Interviewer: The target is the C2 PI3K-type domain of mouse phosphatidylinositol 3-kinase C2 domain-containing subunit gamma: LQSHLSFTVCSLHNVPETWAHSYKAFSFSCWLTYAGKKLCQVKSCRPLPVTKSFSLLVNWNEIINFPLEIKSLPRESMLVIKLFGIDSATHSTNLLAWTCLPLFPRQESVLGSRLFSVTLQSEPPIEMIAPGVWDGSQPSPLTLQIDFP

The starting design is an 80-residue minibinder: MRFNLTDDMTDREMIAYAATLPPDAAGFVLNLLNNPGKHSEREYLAKTAELKAQLPEHAEFFDVLAKAVRRKKRELRAAQ

Folding the sequences together gives this model.
């Protein structure tokens, strides 16, 4: 049984074609928050380019370790993840999307390495749509896969 | 917990199932369900068959997914 919070940010899916042209690489940062305060240092990944298989994706497979014991974390803790793109022309780092997930949605993290998908929101938020809801007028939703051991 | 792998599996259920698949397979399912017009029916069925062969432990799901491909393509044609 894991004593410290650790998980893998596996991949980003449904990357828009326009982003593949505009950005040479993509990265994320993440942190834990409770009541609006960060609980530990922000963790980041190294930037990677989009690759094309059947669709456009970024495959980081980045293991994130926080130096906090799971049992010490408030049950209302949230995991914040921000997605950045490095502009191909200017080399500047742009915030593209974000998500905020409950760390303990029901009880405790599922052990056994299960992937789940998370729809990312634009920064600043343009529209609040419940997870898993399509209105049919939006482009493909940007989806992040995360593996909690 | 346990998925009901029948012909009437909803998109939401298929998305939830995709979380149990390797990333490339999960990405395919998400692409199909979110934008079924992106590729032809032949392309979707070929990839579904490829993934079924690669992931025999998920074969029943890919049979369901193949039927969903055909249904979504019928729906797209009817909306034209």
């Amino acid at each position: 049984l894991q004593s410290h919070l650790s998980f893998t940010v596996c991949s980003l899916h449904n990357v828009p074609e326009t982003w593949a042209h505009s950005y040479k690489a993509f990265s994320f940062s993440c942190w834990l928050t409770y009541a609006g305060k960060k609980l530990c240092q922000v963790k980041s990944c190294r930037p990677l380019p989009v690759t094309k298989s059947f669709s456009l994706l970024v495959n980081w497979n980045e293991i994130i370790n926080f130096p906090l014991e799971i049992k010490s974390l408030p049950r209302e803790s949230m995991l914040v993840i921000k997605l950045f793109g490095i502009d191909s022309a200017t080399h500047s780092t742009n915030l593209l999307a974000w998500t905020c997930l409950p760390l303990f949605p029901r009880q405790e993290s599922v052990l056994g390495s299960r992937l789940f998908s998370v729809t990312l929101q634009s920064e600043p938020p343009i529209e609040m749509i419940a997870p898993g809801v399509w209105d049919g007028s939006q482009p493909s939703p940007l989806t992040l896969q995360i593996d909690f051991p | 917990m346990r998925f009901n792998l029948t012909d009437d599996m909803t998109d939401r259920e298929m998305i939830a199932y995709a979380a149990t698949l390797p990333p490339d397979a999960a990405g395919f399912v998400l692409n199909l369900l979110n934008n079924p017009g992106k590729h032809s029916e032949r392309e979707y069925l070929a990839k579904t068959a490829e993934l079924k062969a690669q992931l025999p432990e998920h074969a029943e799901f890919f049979d369901v997914l193949a039927k969903a491909v055909r249904r979504k393509k019928r729906e797209l044609r009817a909306a034209q």

Where is the site?

Designer: It spans target strand residues Ser11, His13, Thr143 and Gln145, helical Glu17, and loop residues including Asn14, Ser53 to Leu57, Asn59, Leu115 and Pro141. All structures and binding effects here are computed, not measured.

Interviewer: The first round puts Pro23Gly and Asn31Glu in binder helix 2 and Asn35Gln in a loop. The starting design has no reliable pose to supply contacts. True or false: these favor binding.

Designer: False; predicted binding stays equally poor, and the pose remains uncertain.

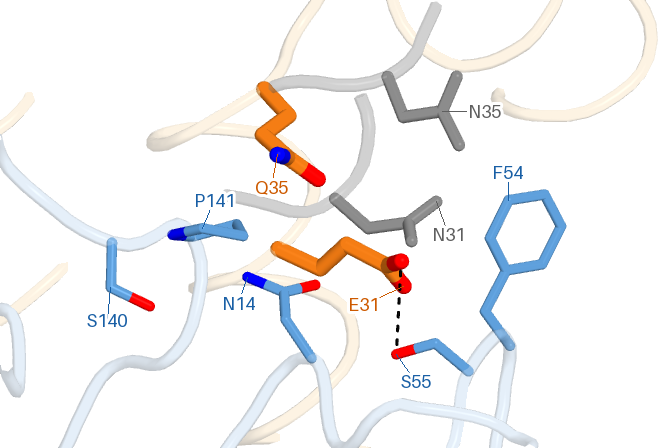
Asn31Glu and Asn35Gln, with old side chains gray and new ones orange, are shown with target residues including Asn14, Phe54 and Pro141 in blue. Only one of the repeated predictions is pictured each time, with dashes for its possible hydrogen bonds; a bond that most other predictions lack is treated as absent in the text.

Interviewer: Rate Pro22Ile in a loop, Ala26Asn in helix 2 and Tyr44Leu in helix 3 as positive, negative or null for affinity.

Designer: Null, the predictions suggest. The binder still finds no convincing placement.

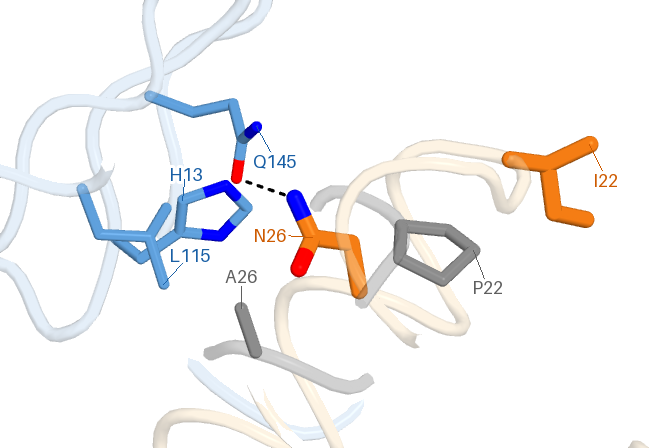
Ala26Asn and Pro22Ile are shown with target His13, Leu115 and Gln145.

Interviewer: How would Ala26Asn change the interaction alongside Ala19Ile in helix 1 and His39Trp in a loop?

Designer: It likely wouldn't. Despite the added hydrophobic bulk, modelled binding stays poor.

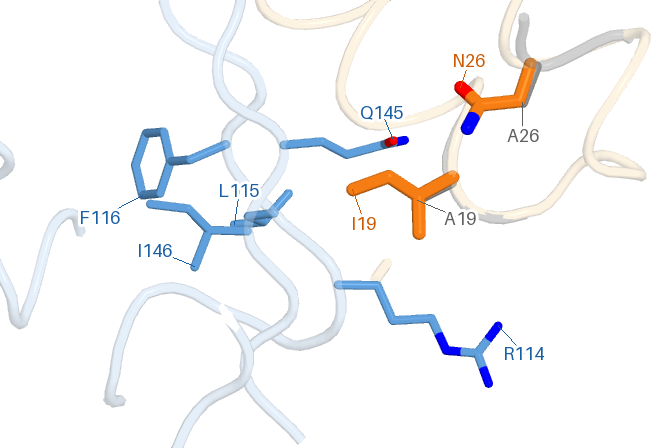
Ala19Ile and Ala26Asn are shown with target Arg114, Leu115 and Gln145, the old binder overlaid on the new pose.

Interviewer: Tell me whether Pro23Gly and Asn31Glu improve affinity when joined by the loop substitution Gly37Ser.

Designer: No, expected affinity is just as poor, with no dependable contacts to interpret.

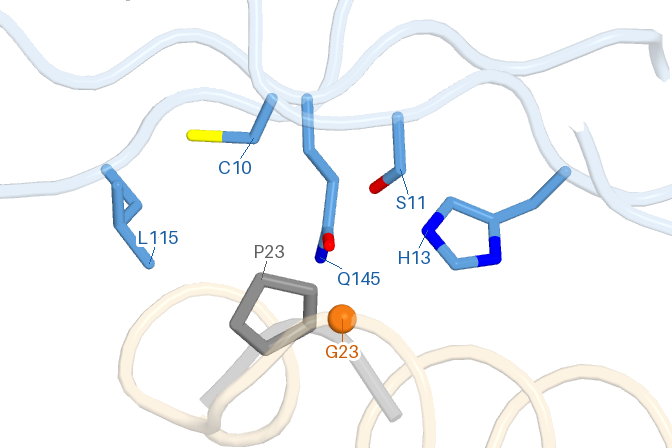
Pro23Gly is shown with target Ser11, His13 and Gln145.

Interviewer: True or false: Gly27Ser in helix 2, Asn35His in a loop and Glu43Met in helix 3 favor binding.

Designer: False; predicted binding is unaffected and the placement unresolved.

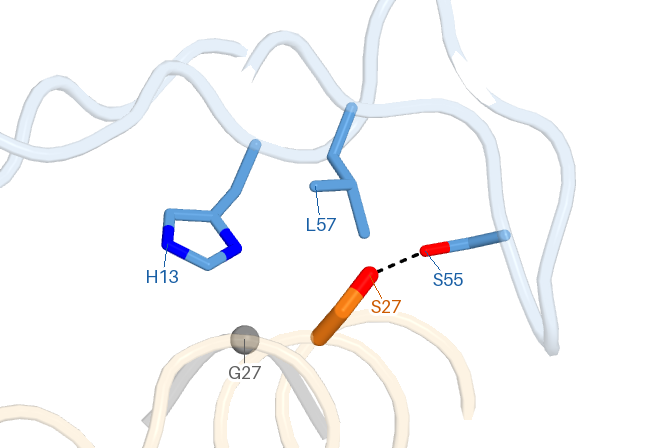
Gly27Ser is shown with target His13, Ser55 and Leu57.

Interviewer: Rate Thr20Glu in helix 1 with Tyr44Met in helix 3.

Designer: Null in the predictions, again without a trustworthy pose. The starting sequence remains the working design.

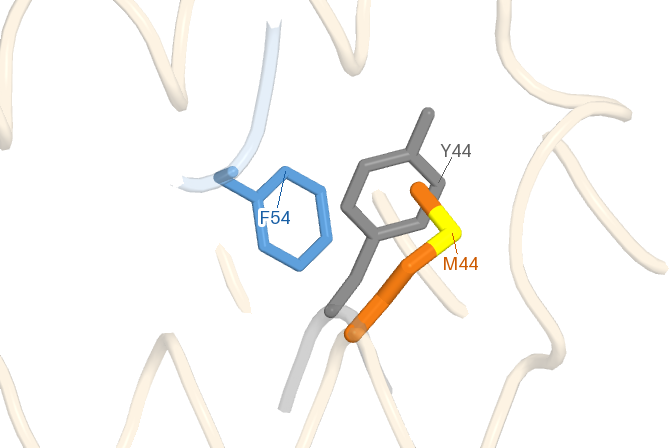
Tyr44Met is shown with target Phe54.

Interviewer: How would Ile15Gln in helix 1, with Pro23Ser and Asn34Tyr in helix 2, change the interaction?

Designer: They are predicted to strengthen it greatly, and all enter the working design. Ser23 hydrogen-bonds to target Ser11, Tyr34 rests against target Pro141, and Gln15 grazes target Leu115. Serine offers a hydroxyl that proline lacks, and aromatic rings often sit well on proline. Either could help, but their effects aren't separated.

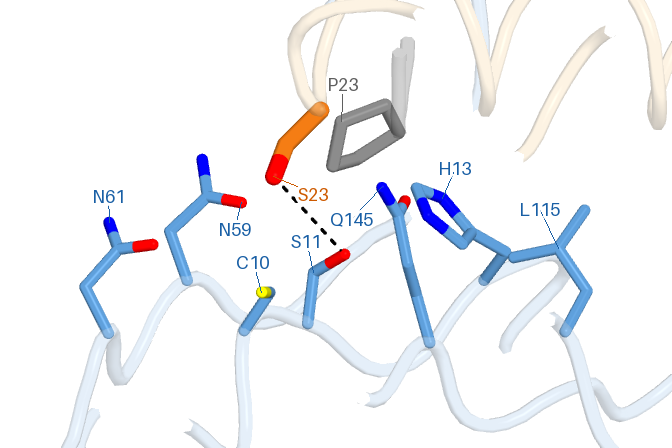
Pro23Ser is shown with target Ser11, His13 and Asn59.

Interviewer: Next come Ser23Gly, Ala26Val and Tyr34Asn in helix 2, replacing those partners of target Ser11 and Pro141, plus an alanine that brushes target His13 and Gln145. Does affinity improve?

Designer: No, predicted affinity is about steady, so none is kept. Gly23 loses the hydrogen bond, Val26 meets target His13 and Leu115, and Asn34 still touches Pro141. The pose shifts, bringing binder Arg2 and Phe3 against target Val110, so gains may offset losses.

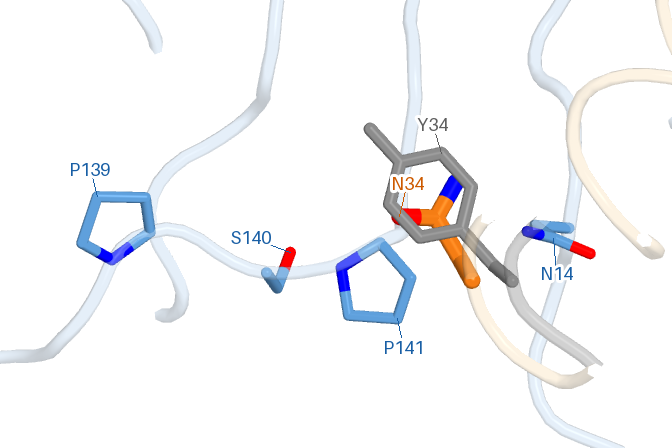
Tyr34Asn is shown with target Asn14 and Pro141.

Interviewer: Binder Ala19 in helix 1 contacts target Arg114 and Leu115, and Lys47 in helix 3 contacts target Phe54. True or false: Ala19Leu with Lys47Ile favors binding.

Designer: False; computed binding is about the same, and the working design stands. Leu19 additionally reaches target Ser113 and Gln145, while Ile47 stays on Phe54. But the pose moves, breaking Ser23's hydrogen bond and binder Lys38's salt bridge to target Glu17. Extra packing seems to come at the expense of polar contacts.

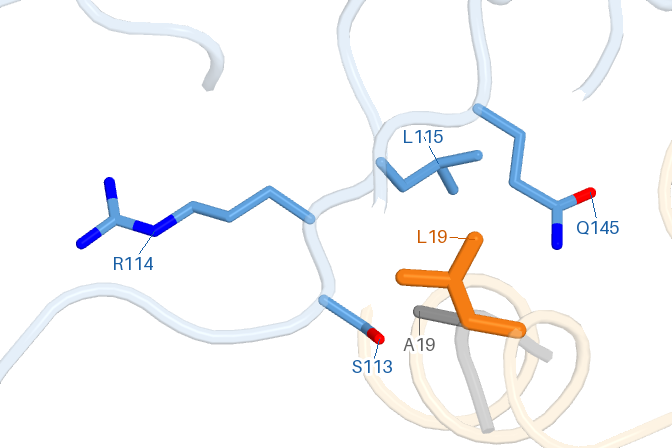
Ala19Leu is shown with target Ser113, Arg114, Leu115 and Gln145.

Interviewer: Binder loop residue Leu21 hydrogen-bonds through its backbone to target Gln145, and Tyr44 leans on target Phe54. Rate Leu21His with Tyr44Phe.

Designer: Strongly negative, by prediction, so both are dropped. No reliable pose survives. Leucine's hydrophobic side chain or tyrosine's hydroxyl might support the binder's shape, but the contacts don't explain the loss.

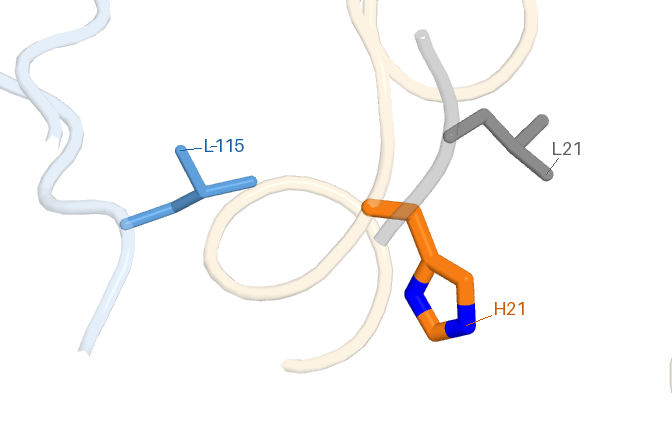
Leu21His is shown with target Leu115.

Interviewer: In helix 2, Asp24 skims target Ser53, Leu57 and Asn59, and Gly27 skims target His13 and Ser55. Ala68 in helix 4 has no lasting contact. How would Asp24Glu, Gly27Ser and Ala68Val change the interaction?

Designer: They strengthen it in the predictions and are carried forward. Ser27 hydrogen-bonds to target Ser55 through both backbone and side chain, and fits against His13 and Leu57. The longer Glu24 lies against Ser53, while Val68 makes no steady contact. A small polar residue at 27 plausibly fastens the helix to the target loop, though Gly27Ser brings no rescue in round five's combination. Binder Leu21's bond to Gln145 disappears, so it looks dispensable.

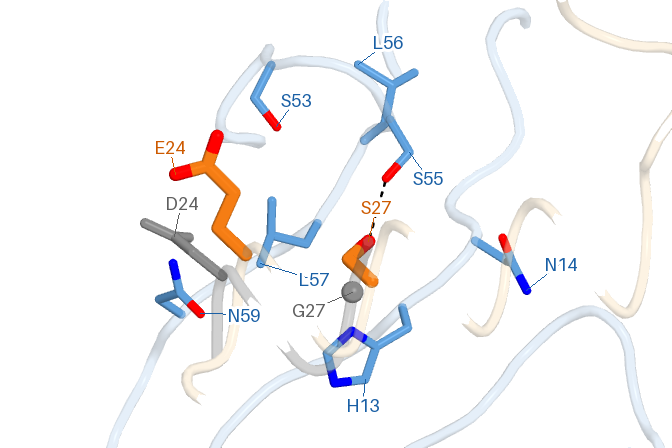
Gly27Ser and Asp24Glu are shown with target His13, Ser53, Ser55 and Leu57.

Interviewer: Ser23 now hydrogen-bonds to target Ser11 and Asn59, Tyr34 touches target Pro141, and loop residue His39 sits against target Phe54 and bonds to its backbone. Do Ser23Pro, Tyr34Gln and His39Pro improve affinity?

Designer: No, predicted affinity drops, and they are discarded. Gln34 gains hydrogen bonds to target Asn14 and Thr143, but both prolines offer only packing. Binder Ser27 and Leu30 also lose backbone bonds to target Ser55 and Asn14, respectively. Proline cannot donate hydrogen bonds and restricts the backbone, which may outweigh the glutamine's gains.

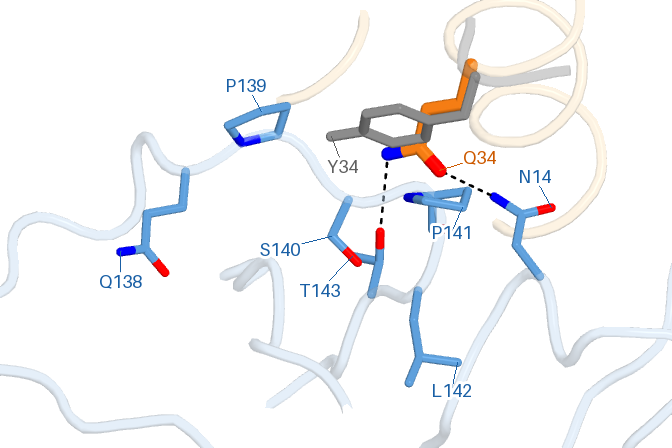
Tyr34Gln is shown with target Asn14, Pro141 and Thr143.

Interviewer: Ala26 still only brushes target His13 and Gln145, and Tyr34 rests on target Pro141. True or false: Ala26Arg with Tyr34Asn favors binding.

Designer: True, as modelled, and both join the working design. Arg26 hydrogen-bonds to target Ser11, His13 and Gln145, while Asn34 touches target Asn14 and Pro141. Ser23 gives up its bond to Ser11. Arginine's reach and multiple donors appear to suit these polar strands, although its contribution isn't isolated.

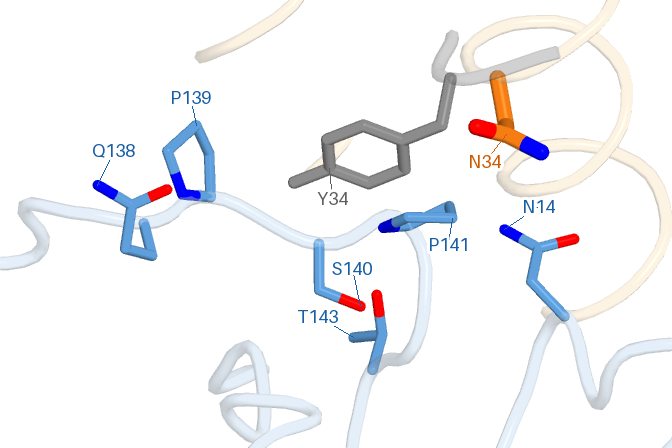
Tyr34Asn is shown with target Asn14, Pro141 and Thr143.

Interviewer: Rate Thr20Phe, Asn34Glu and Lys47Tyr. Thr20 has no persistent contact, Asn34 has those two neighbors, and Lys47 lies against target Phe54.

Designer: Positive, the predictions say, and all are kept. Phe20 remains without a steady partner, and Glu34 and Tyr47 touch the same residues as before. Tyrosine may complement Phe54's ring better than lysine does, but the contacts leave the cause open.

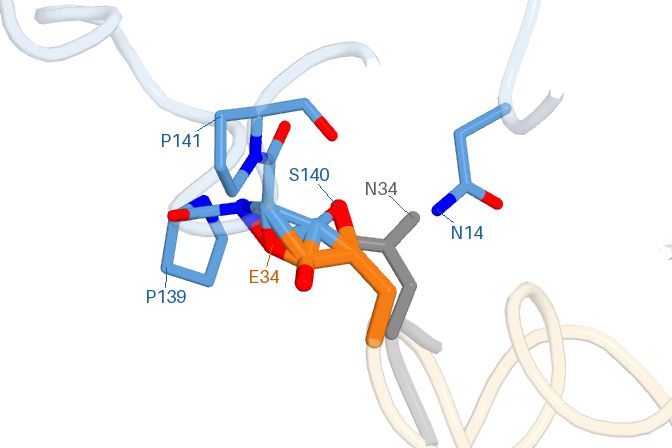
Asn34Glu is shown with target Asn14 and Pro141.

Interviewer: Ser23 hydrogen-bonds to target Asn59, Asn31 bonds to target Asn14 and touches Ser55, and His39 contacts target Phe54. How would Ser23Gly, Asn31Arg and His39Pro change the interaction?

Designer: They are predicted to weaken it sharply and are left out. The pose becomes unreliable. Arginine may crowd the space asparagine fits, glycine removes a hydroxyl, and proline may distort the loop. Ser23Gly is tolerated in round eight's combination, while His39Pro features in two setbacks, but no single culprit is established.

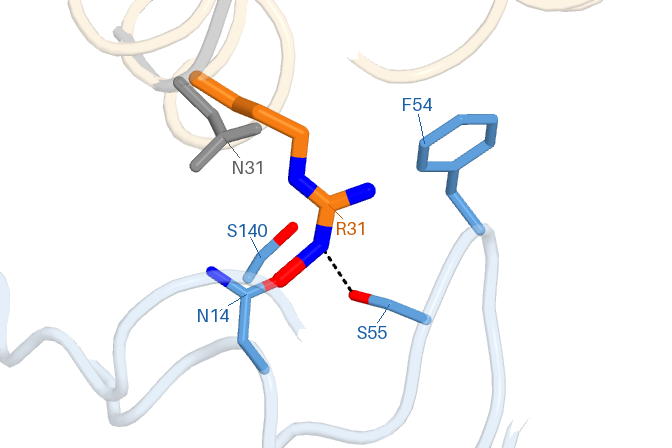
Asn31Arg is shown with target Asn14, Phe54 and Ser55, the old binder overlaid on the new pose.

Interviewer: Which design comes out best?

Designer: The one from round fourteen, with a confident modelled interface and far better predicted binding than the start. It carries Ile15Gln, Thr20Phe, Pro23Ser, Asp24Glu, Ala26Arg, Gly27Ser, Asn34Glu, Lys47Tyr and Ala68Val: MRFNLTDDMTDREMQAYAAFLPSEARSFVLNLLENPGKHSEREYLAYTAELKAQLPEHAEFFDVLAKVVRRKKRELRAAQ

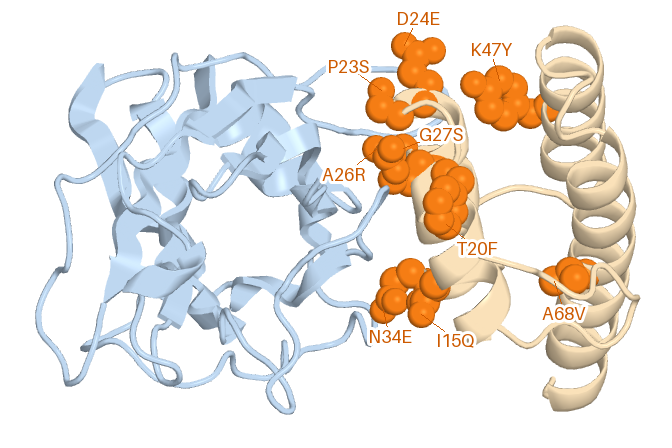
The final complex shows the target in pale blue and the binder in pale orange, with substituted side chains as orange spheres.

Interviewer: What does this target want from a binder?

Designer: The predictions favor a largely polar face on helix 2. That means serine at 23 for target Asn59, a long donor such as arginine at 26 for target Ser11, His13 and Gln145, a small hydroxyl-bearing residue at 27 for target Ser55, and asparagine at 31 for target Asn14. Binder Glu24 adds packing against target Ser53, and Leu30 against target His13 and Thr143. Position 34 reaches target Pro141 with varied side chains, glutamate in the best design.

They also favor rings at binder 28, 39, 44 and 47 around target Phe54, and a positive charge at 38 for target Glu17. They disfavor combinations that put proline at 23 or 39, arginine at 31, or histidine at 21 with phenylalanine at 44, and show no gain from bulk that displaces polar contacts. Because the substitutions come in groups, each individual preference remains an inference.